# Tuning a minibinder against a DUF3617 protein

The target is a DUF3617 domain-containing protein from Sphingomonadales, and the sequence used here may be just one domain of it.

Target sequence: MRSLLLRAALGLGIGLAATAAASPETARDLSALSALDSGRWQIRDLDSGASQTLCVGDRRVLMQIRHGAAQCEWTVIRNEARQSTITYSCPNGSGRTAMRLETPRLAQIDSQGVLNGIPYGMRAEARRTGACR

The site lies mostly on strands, taking in target residues Ser94 to Arg96 and much of the stretch from Asp110 to Arg123, along with Asp47 in a loop and Arg66 in a helix.

The 69-residue minibinder starts as: QFSLFSSLSSSDRRRFYEEYKRIKRRNPNSSPSEIKEELIEFFKKDLGIDLDEEDKEQLEFYLELLFNQ

Modelled complex:
């Protein structure tokens, strides 16, 4: 799934961007993303082992973690019950995120992009660990 | 599956971008393919990394992002 999605998302992203002149904002009703619970989430980078905590009210922040709350334009590549894939263009860079829903409190996230010109890659496990205050 | 840049330190990722900028400054009309070939050599010589074909595909993706800025 992830490997095929990564390569297909690149091709599909380019193709869908060419055919999707529609507003990216109205396409942000992502089924898998909507199924996630709000709250306190731990994001564990699977390559480095580093962890960070996010208070997630707007689940959309999970699709652009490295860009935070920046105003990004999304193009939906894949919108399935347990899989969401987008590309995004932000003021300080752009990228692609594939998110796989395992449970409403557990997701796998694969993001690749550039931030201020510097490339990043992140494979992460996102797990809801509690409530925000 | 690991991505090319997720296994690099933040310092090495910055060195990649600085090298990209140097290549562009030397040859402003370089094609993405020409820049890609120079960066493959940078990975090998400066970072000690021999890119496989999947890595090269990921490099192409990042170059597209940089060119479309």
């Amino acid at each position: 799934m992830r490997s095929l999605l990564l390569r297909a998302a690149l091709g599909l992203g380019i193709g869908l961007a060419a055919t999707a002149a529609a507003s990216p904002e109205t396409a942000r009703d992502l089924s898998a993303l909507s199924a996630l619970d709000s709250g306190r989430w731990q994001i564990r980078d699977l390559d480095s082992g580093a962890s960070q905590t996010l208070c997630v009210g707007d689940r959309r922040v999970l699709m652009q973690i490295r860009h935070g709350a920046a105003q990004c334009e999304w193009t939906v590549i894949r919108n399935e019950a347990r899989q969401s894939t987008i590309t995004y263009s932000c003021p300080n860079g752009s990228g692609r995120t594939a998110m796989r829903l395992e449970t409403p409190r557990l997701a796998q996230i694969d993001s690749q992009g550039v931030l201020n010109g510097i490339p990043y890659g992140m494979r992460a496990e996102a797990r809801r660990t509690g409530a925000c205050r | 599956q690991f991505s090319l840049f997720s296994s690099l330190s933040s310092s090495d990722r910055r060195r990649f971008y600085e090298e990209y900028k140097r290549i562009k400054r030397r040859n402003p009309n370089s094609s993405p393919s020409e820049i890609k070939e120079e960066l493959i050599e940078f990975f090998k010589k400066d970072l000690g990394i021999d890119l496989d074909e999947e890595d090269k595909e990921q490099l192409e993706f990042y170059l597209e992002l940089l060119f479309n800025q």

Every structure and binding outcome here is computed, not measured. Each mutant is made from the best design so far, the working design, and compared with it. All substitutions are in the binder.

## 1. E54L

Q: Should we expect E54L to be a downgrade from the starting design?

A: No, it is a predicted upgrade. The starting design has no reliable placement on the target, while this mutant does. Binder Leu54 sits in a loop and makes no consistent target contact, so trading a negative charge for a hydrophobic side chain may help indirectly, perhaps by settling the binder's fold. E54L is carried forward.

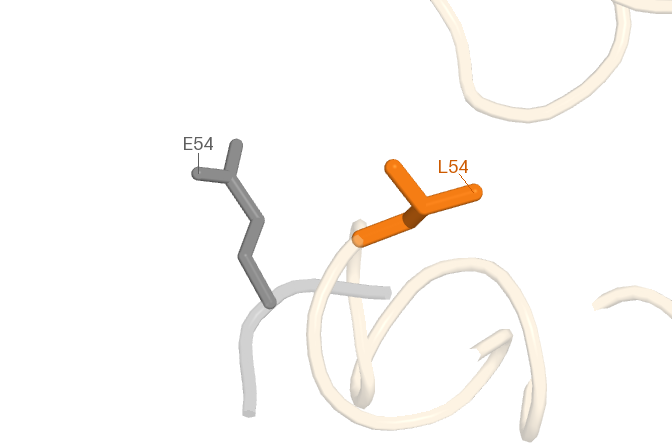
E54L with the old binder laid onto the new pose, the old side chain in gray and the new in orange; target residues, blue in these close-ups, are too distant to appear here. These views use one predicted model apiece and draw its polar contacts as dashes; the description keeps to bonds found in a majority of the models.

## 2. F5H, R13A, F16W

Q: How does the mutant with F5H, R13A and F16W stack up against the working design on predicted binding?

A: It falls behind. Binder Phe5, in a loop, and Arg13 and Phe16, in helix 1, all touch target Pro119, and Arg13 also hydrogen-bonds to its backbone. The mutant cannot be placed reliably. Disturbing this cluster is a plausible cause, though no single substitution can be blamed.

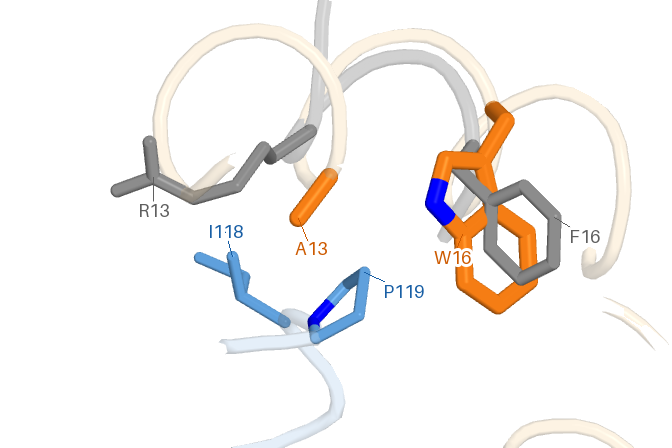
R13A and F16W laid onto the earlier pose, beside target Ile118 and Pro119.

## 3. F2E, S6R, Q58N

Q: What do F2E, S6R and Q58N do to the modelled bound state?

A: They destabilise it. In the working design, loop residues Phe2 and Ser6 touch target Asp47, with Ser6 hydrogen-bonding to it, and Gln58 in helix 3 meets target Gln112. The mutant's pose is uncertain. Glu2 might be repelled by Asp47, but the three effects cannot be separated.

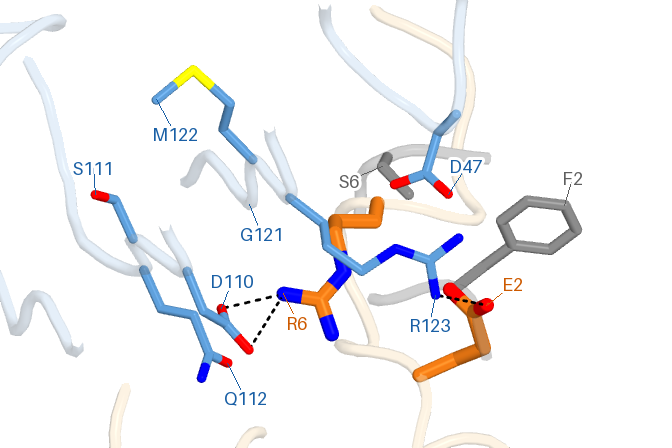
S6R and F2E near target Asp47, Gln112, Met122 and Arg123.

## 4. Y62H

Q: How does predicted affinity change with Y62H?

A: It falls. Binder Tyr62, in helix 3, lies against target Gln112, Gly113, Pro119 and Tyr120, and hydrogen-bonds to the Tyr120 backbone. With histidine, no dependable pose emerges. The smaller ring may fill this space less well in the present design.

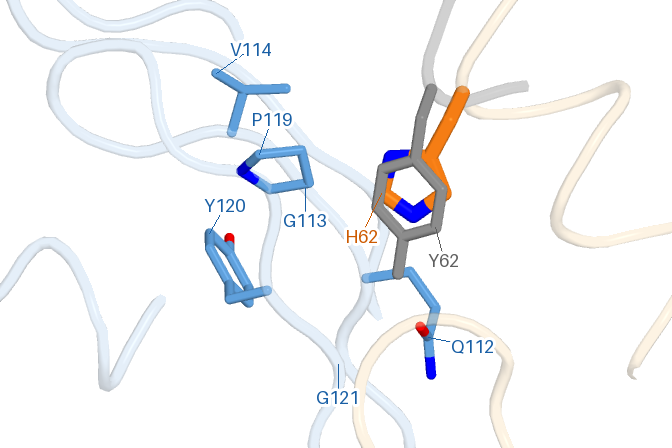
Y62H among target Gln112, Gly113, Pro119 and Tyr120.

## 5. F61V

Q: Is F61V a predicted downgrade from the working design?

A: Yes, a large one. Binder Phe61, in helix 3, rests against target Arg96 and Gln112, whose flat side-chain ends suit an aromatic partner. Valine is short, has no ring and is less at home in a helix. Any of these could explain why the mutant has no clear placement.

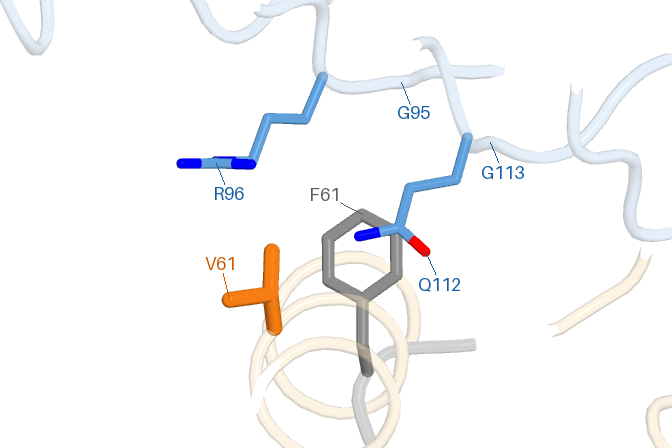
F61V beside target Gly95, Arg96 and Gln112.

## 6. F61L

Q: Where does F61L stand against the working design on predicted binding?

A: Far behind it. Leucine is larger than valine and comfortable in a helix, yet the pose is again unreliable. Hydrophobicity alone seems insufficient here, which suggests that Phe61's broad, flat ring is what suits target Arg96 and Gln112.

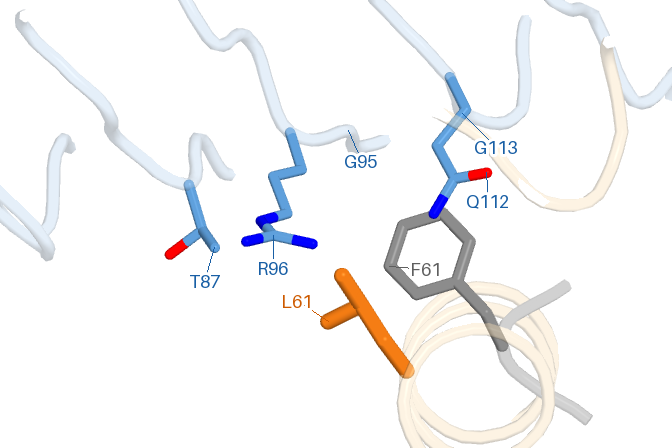
F61L near target Thr87, Arg96 and Gln112.

## 7. Y17F

Q: How would you describe the effect of Y17F on the modelled bound state?

A: It is strongly destabilised. Binder Tyr17, in helix 1, touches Gly117 in a target loop. Removing just its hydroxyl leaves the binder without a convincing pose. That group has no identified hydrogen bond to the target, so the contacts do not explain the size of the loss.

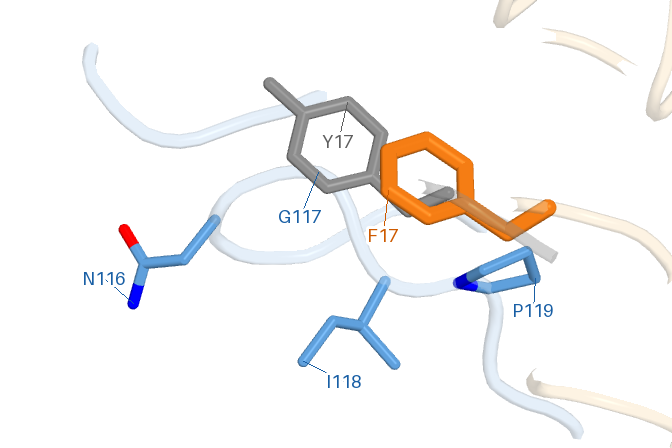
Y17F beside target Asn116, Gly117, Ile118 and Pro119.

## 8. L65A

Q: What happens to predicted affinity with L65A?

A: It drops sharply. Binder Leu65, in helix 3, covers target Ser94, Gly113 and Val114. Glycine has no side chain, so the binder must supply the bulk here. Alanine probably cannot reach far enough, and the mutant's placement becomes doubtful.

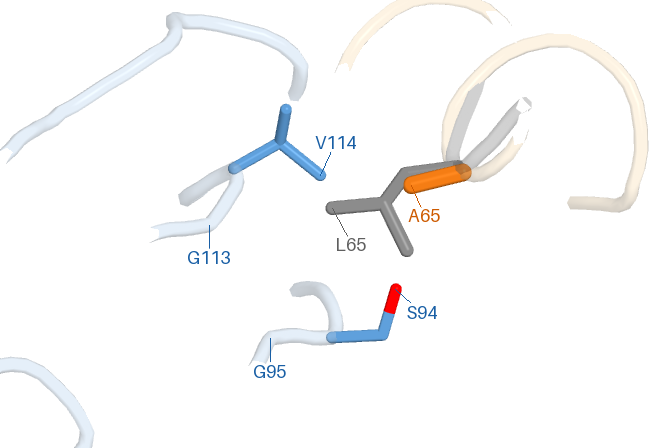
L65A laid onto the earlier pose, by target Ser94, Gly113 and Val114.

## 9. F5Q, S6T, F16Y

Q: Do F5Q, S6T and F16Y amount to a predicted downgrade?

A: Yes, they do. Binder Phe5 and Phe16 give target Pro119 nonpolar rings to lean on, while Ser6 hydrogen-bonds to target Asp47. No trustworthy pose remains. Added polarity around the proline may be unwelcome, but the substitutions are only tested together.

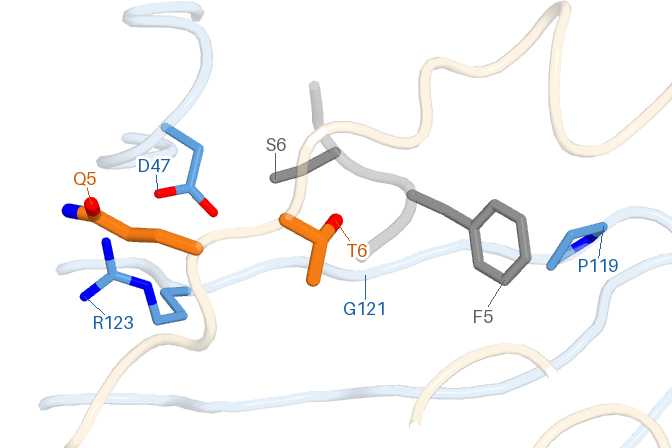
F5Q and S6T laid onto the earlier pose, near target Asp47, Pro119 and Arg123.

## 10. S6R, Q58S, Y62H

Q: How does the mutant with S6R, Q58S and Y62H compare with the working design on predicted binding?

A: It is far ahead. Where Ser6 hydrogen-bonded to target Asp47, Arg6 forms a salt bridge and extends along target Gly121, Met122 and Arg123, despite the last one's like charge. Ser58 hydrogen-bonds to target Gln112, which Gln58 only touched. His62 gives up tyrosine's packing against target Tyr120 but keeps the backbone hydrogen bond and adds one to the backbone of target Gly113. Elsewhere, binder Ser3 now touches and hydrogen-bonds to Gln112, and binder Phe5 reaches Tyr120.

Y62H loses ground alone, as does S6R in other company, so the gain appears to depend on context. Q58S is never tested alone and cannot take sole credit. All three are carried forward.

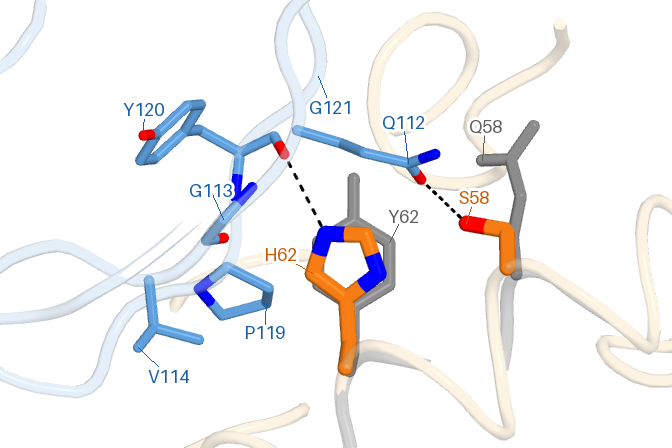
Y62H and Q58S near target Gln112, Gly113, Pro119 and Tyr120.

## 11. F5L, Y17E, F61H

Q: What is the impact of F5L, Y17E and F61H on the modelled bound state?

A: It is greatly destabilised, with no reliable pose left. In the working design, binder Phe5 meets target Pro119 and Tyr120, Tyr17 meets target Gly117 and Ile118, and Phe61 meets target Gly95, Arg96 and Gln112. Each ring gives way to something smaller, and two replacements are more polar. Lost packing is a likely cause, though the blame cannot be divided.

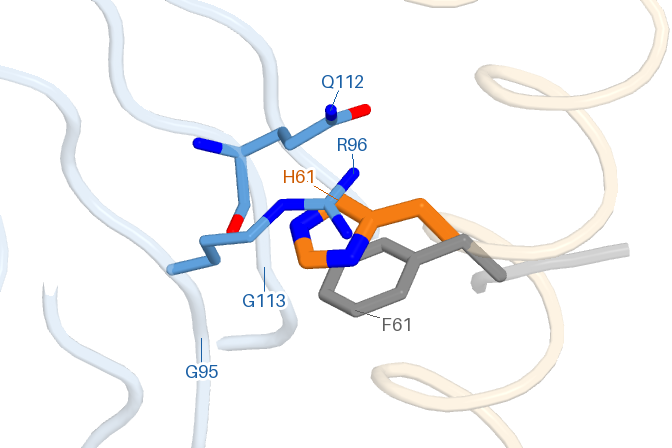
F61H laid onto the earlier pose, beside target Gly95, Arg96 and Gln112.

## 12. Y17M

Q: Which way does Y17M move predicted affinity?

A: Steeply down. Binder Met17 touches target Pro119 instead of Gly117 and Ile118, and other contacts shift. Binder Ser3 loses its hydrogen bond to target Gln112, and Arg6 leaves target Met122.

Some changes look helpful: the binder's Phe2 backbone hydrogen-bonds to Gln112, its Glu57 forms a salt bridge with target Arg96, and its Arg13 is no longer near the like-charged target Arg66. They evidently do not compensate. Given Y17F as well, tyrosine's ring and hydroxyl may both help seat the binder.

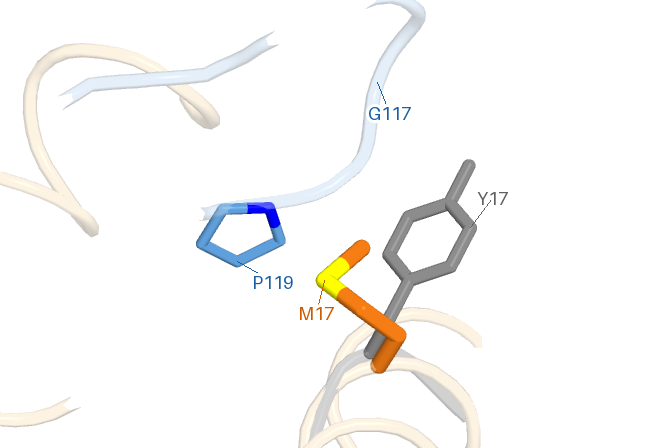
Y17M with the old binder laid onto the new pose, near target Gly117 and Pro119.

## 13. F5V, R6I, R13H

Q: Should F5V, R6I and R13H together count as a predicted downgrade?

A: Yes, a severe one, and the pose becomes uncertain. Valine offers target Pro119 and Tyr120 less surface than Phe5 does. Isoleucine cannot keep Arg6's salt bridge to target Asp47, and histidine may be too short for Arg13's hydrogen bond to the Pro119 backbone. These likely losses seem to outweigh any relief from repulsion by target Arg66 and Arg123.

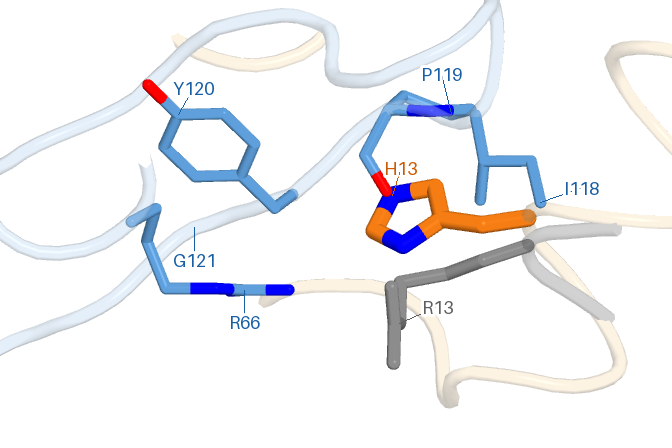
R13H laid onto the earlier pose, near target Arg66, Ile118 and Pro119.

## 14. L65Y

Q: How does L65Y measure up to the working design on predicted binding?

A: It trails far behind, with no dependable placement. Tyrosine puts a long, rigid, polar-tipped side chain where binder Leu65 fits against target Ser94, Gly113 and Val114. Since alanine also does badly, this spot seems to want a medium-sized aliphatic residue.

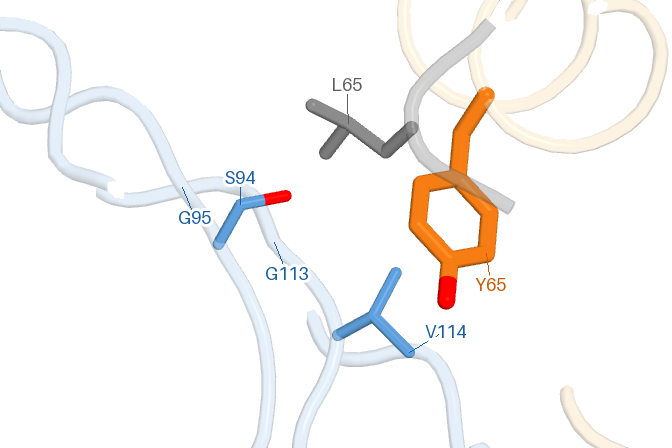
L65Y beside target Ser94, Gly95, Gly113 and Val114.

## 15. S3M

Q: How does S3M affect the modelled bound state?

A: It stabilises it. Binder Ser3, in the N-terminal loop, hydrogen-bonds to target Gln112. Met3 gives up that bond but stays in contact and also reaches target Asp110, Met122 and Arg123. The binder's Gln1 backbone gains a hydrogen bond to Arg123. A long, flexible side chain spread across the strands is apparently worth more than serine's polar contact. S3M is carried forward.

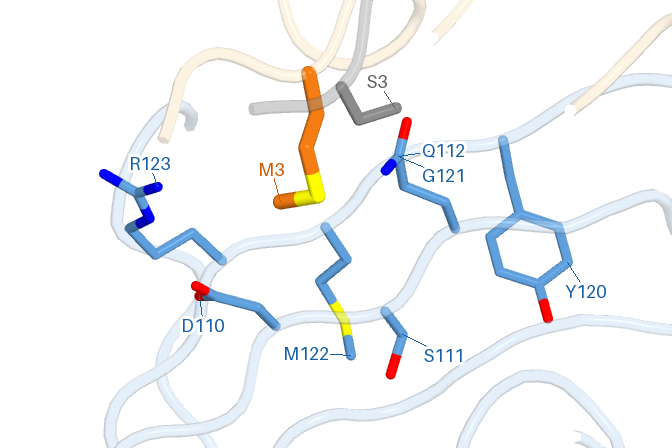
S3M among target Asp110, Gln112, Met122 and Arg123.

## 16. L59V

Q: What does L59V do to predicted affinity?

A: It lowers it greatly, leaving no clear pose. Binder Leu59, in helix 3, makes no lasting target contact, so the interface offers no direct explanation. A shorter, beta-branched side chain may weaken the helix or its packing within the binder.

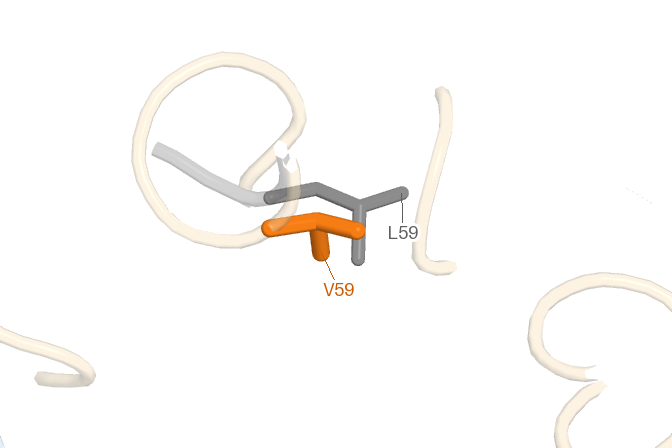
L59V laid onto the earlier pose, with no target residue close enough to draw.

## What the target wants

The best design overall is mutant 15, which carries S3M, S6R, E54L, Q58S and Y62H. Its predicted binding is far better than the starting design's, and its interface is modelled with confidence.

Final sequence: QFMLFRSLSSSDRRRFYEEYKRIKRRNPNSSPSEIKEELIEFFKKDLGIDLDELDKESLEFHLELLFNQ

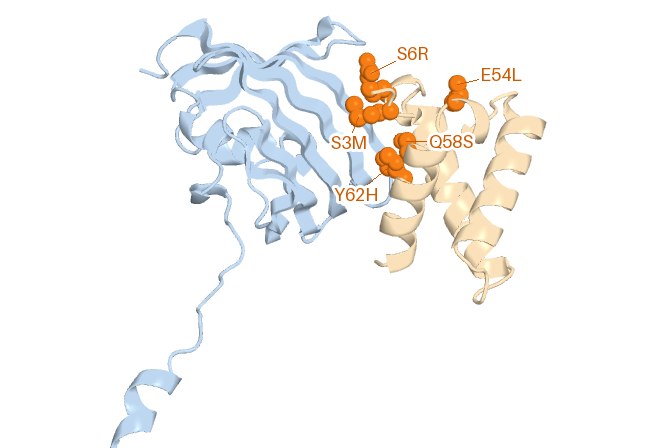
The final complex, with the target in pale blue, the binder in pale orange and the side chains that differ from the start as orange spheres.

In helix 3, the predictions favor an aromatic Phe61 against target Arg96 and Gln112, and a medium aliphatic Leu65 over target Gly113 and Val114. In helix 1, they favor Tyr17 beside target Gly117 and Ile118. Binder Phe5, Arg13 and Phe16 surround target Pro119 and look worth keeping, though they are only changed in groups.

At the N-terminus, they favor the long, nonpolar Met3 reaching toward target Met122. The polar contacts are favored as a set: binder Arg6 pairing with target Asp47, Ser58 bonding to target Gln112, and His62 bonding to the target backbone at Gly113 and Tyr120.

The predictions argue against aliphatic replacements for Phe61, much smaller or larger residues at 65, and even conservative changes to Tyr17. They also favor leucine at binder positions 54 and 59, where it probably supports the interface without touching the target.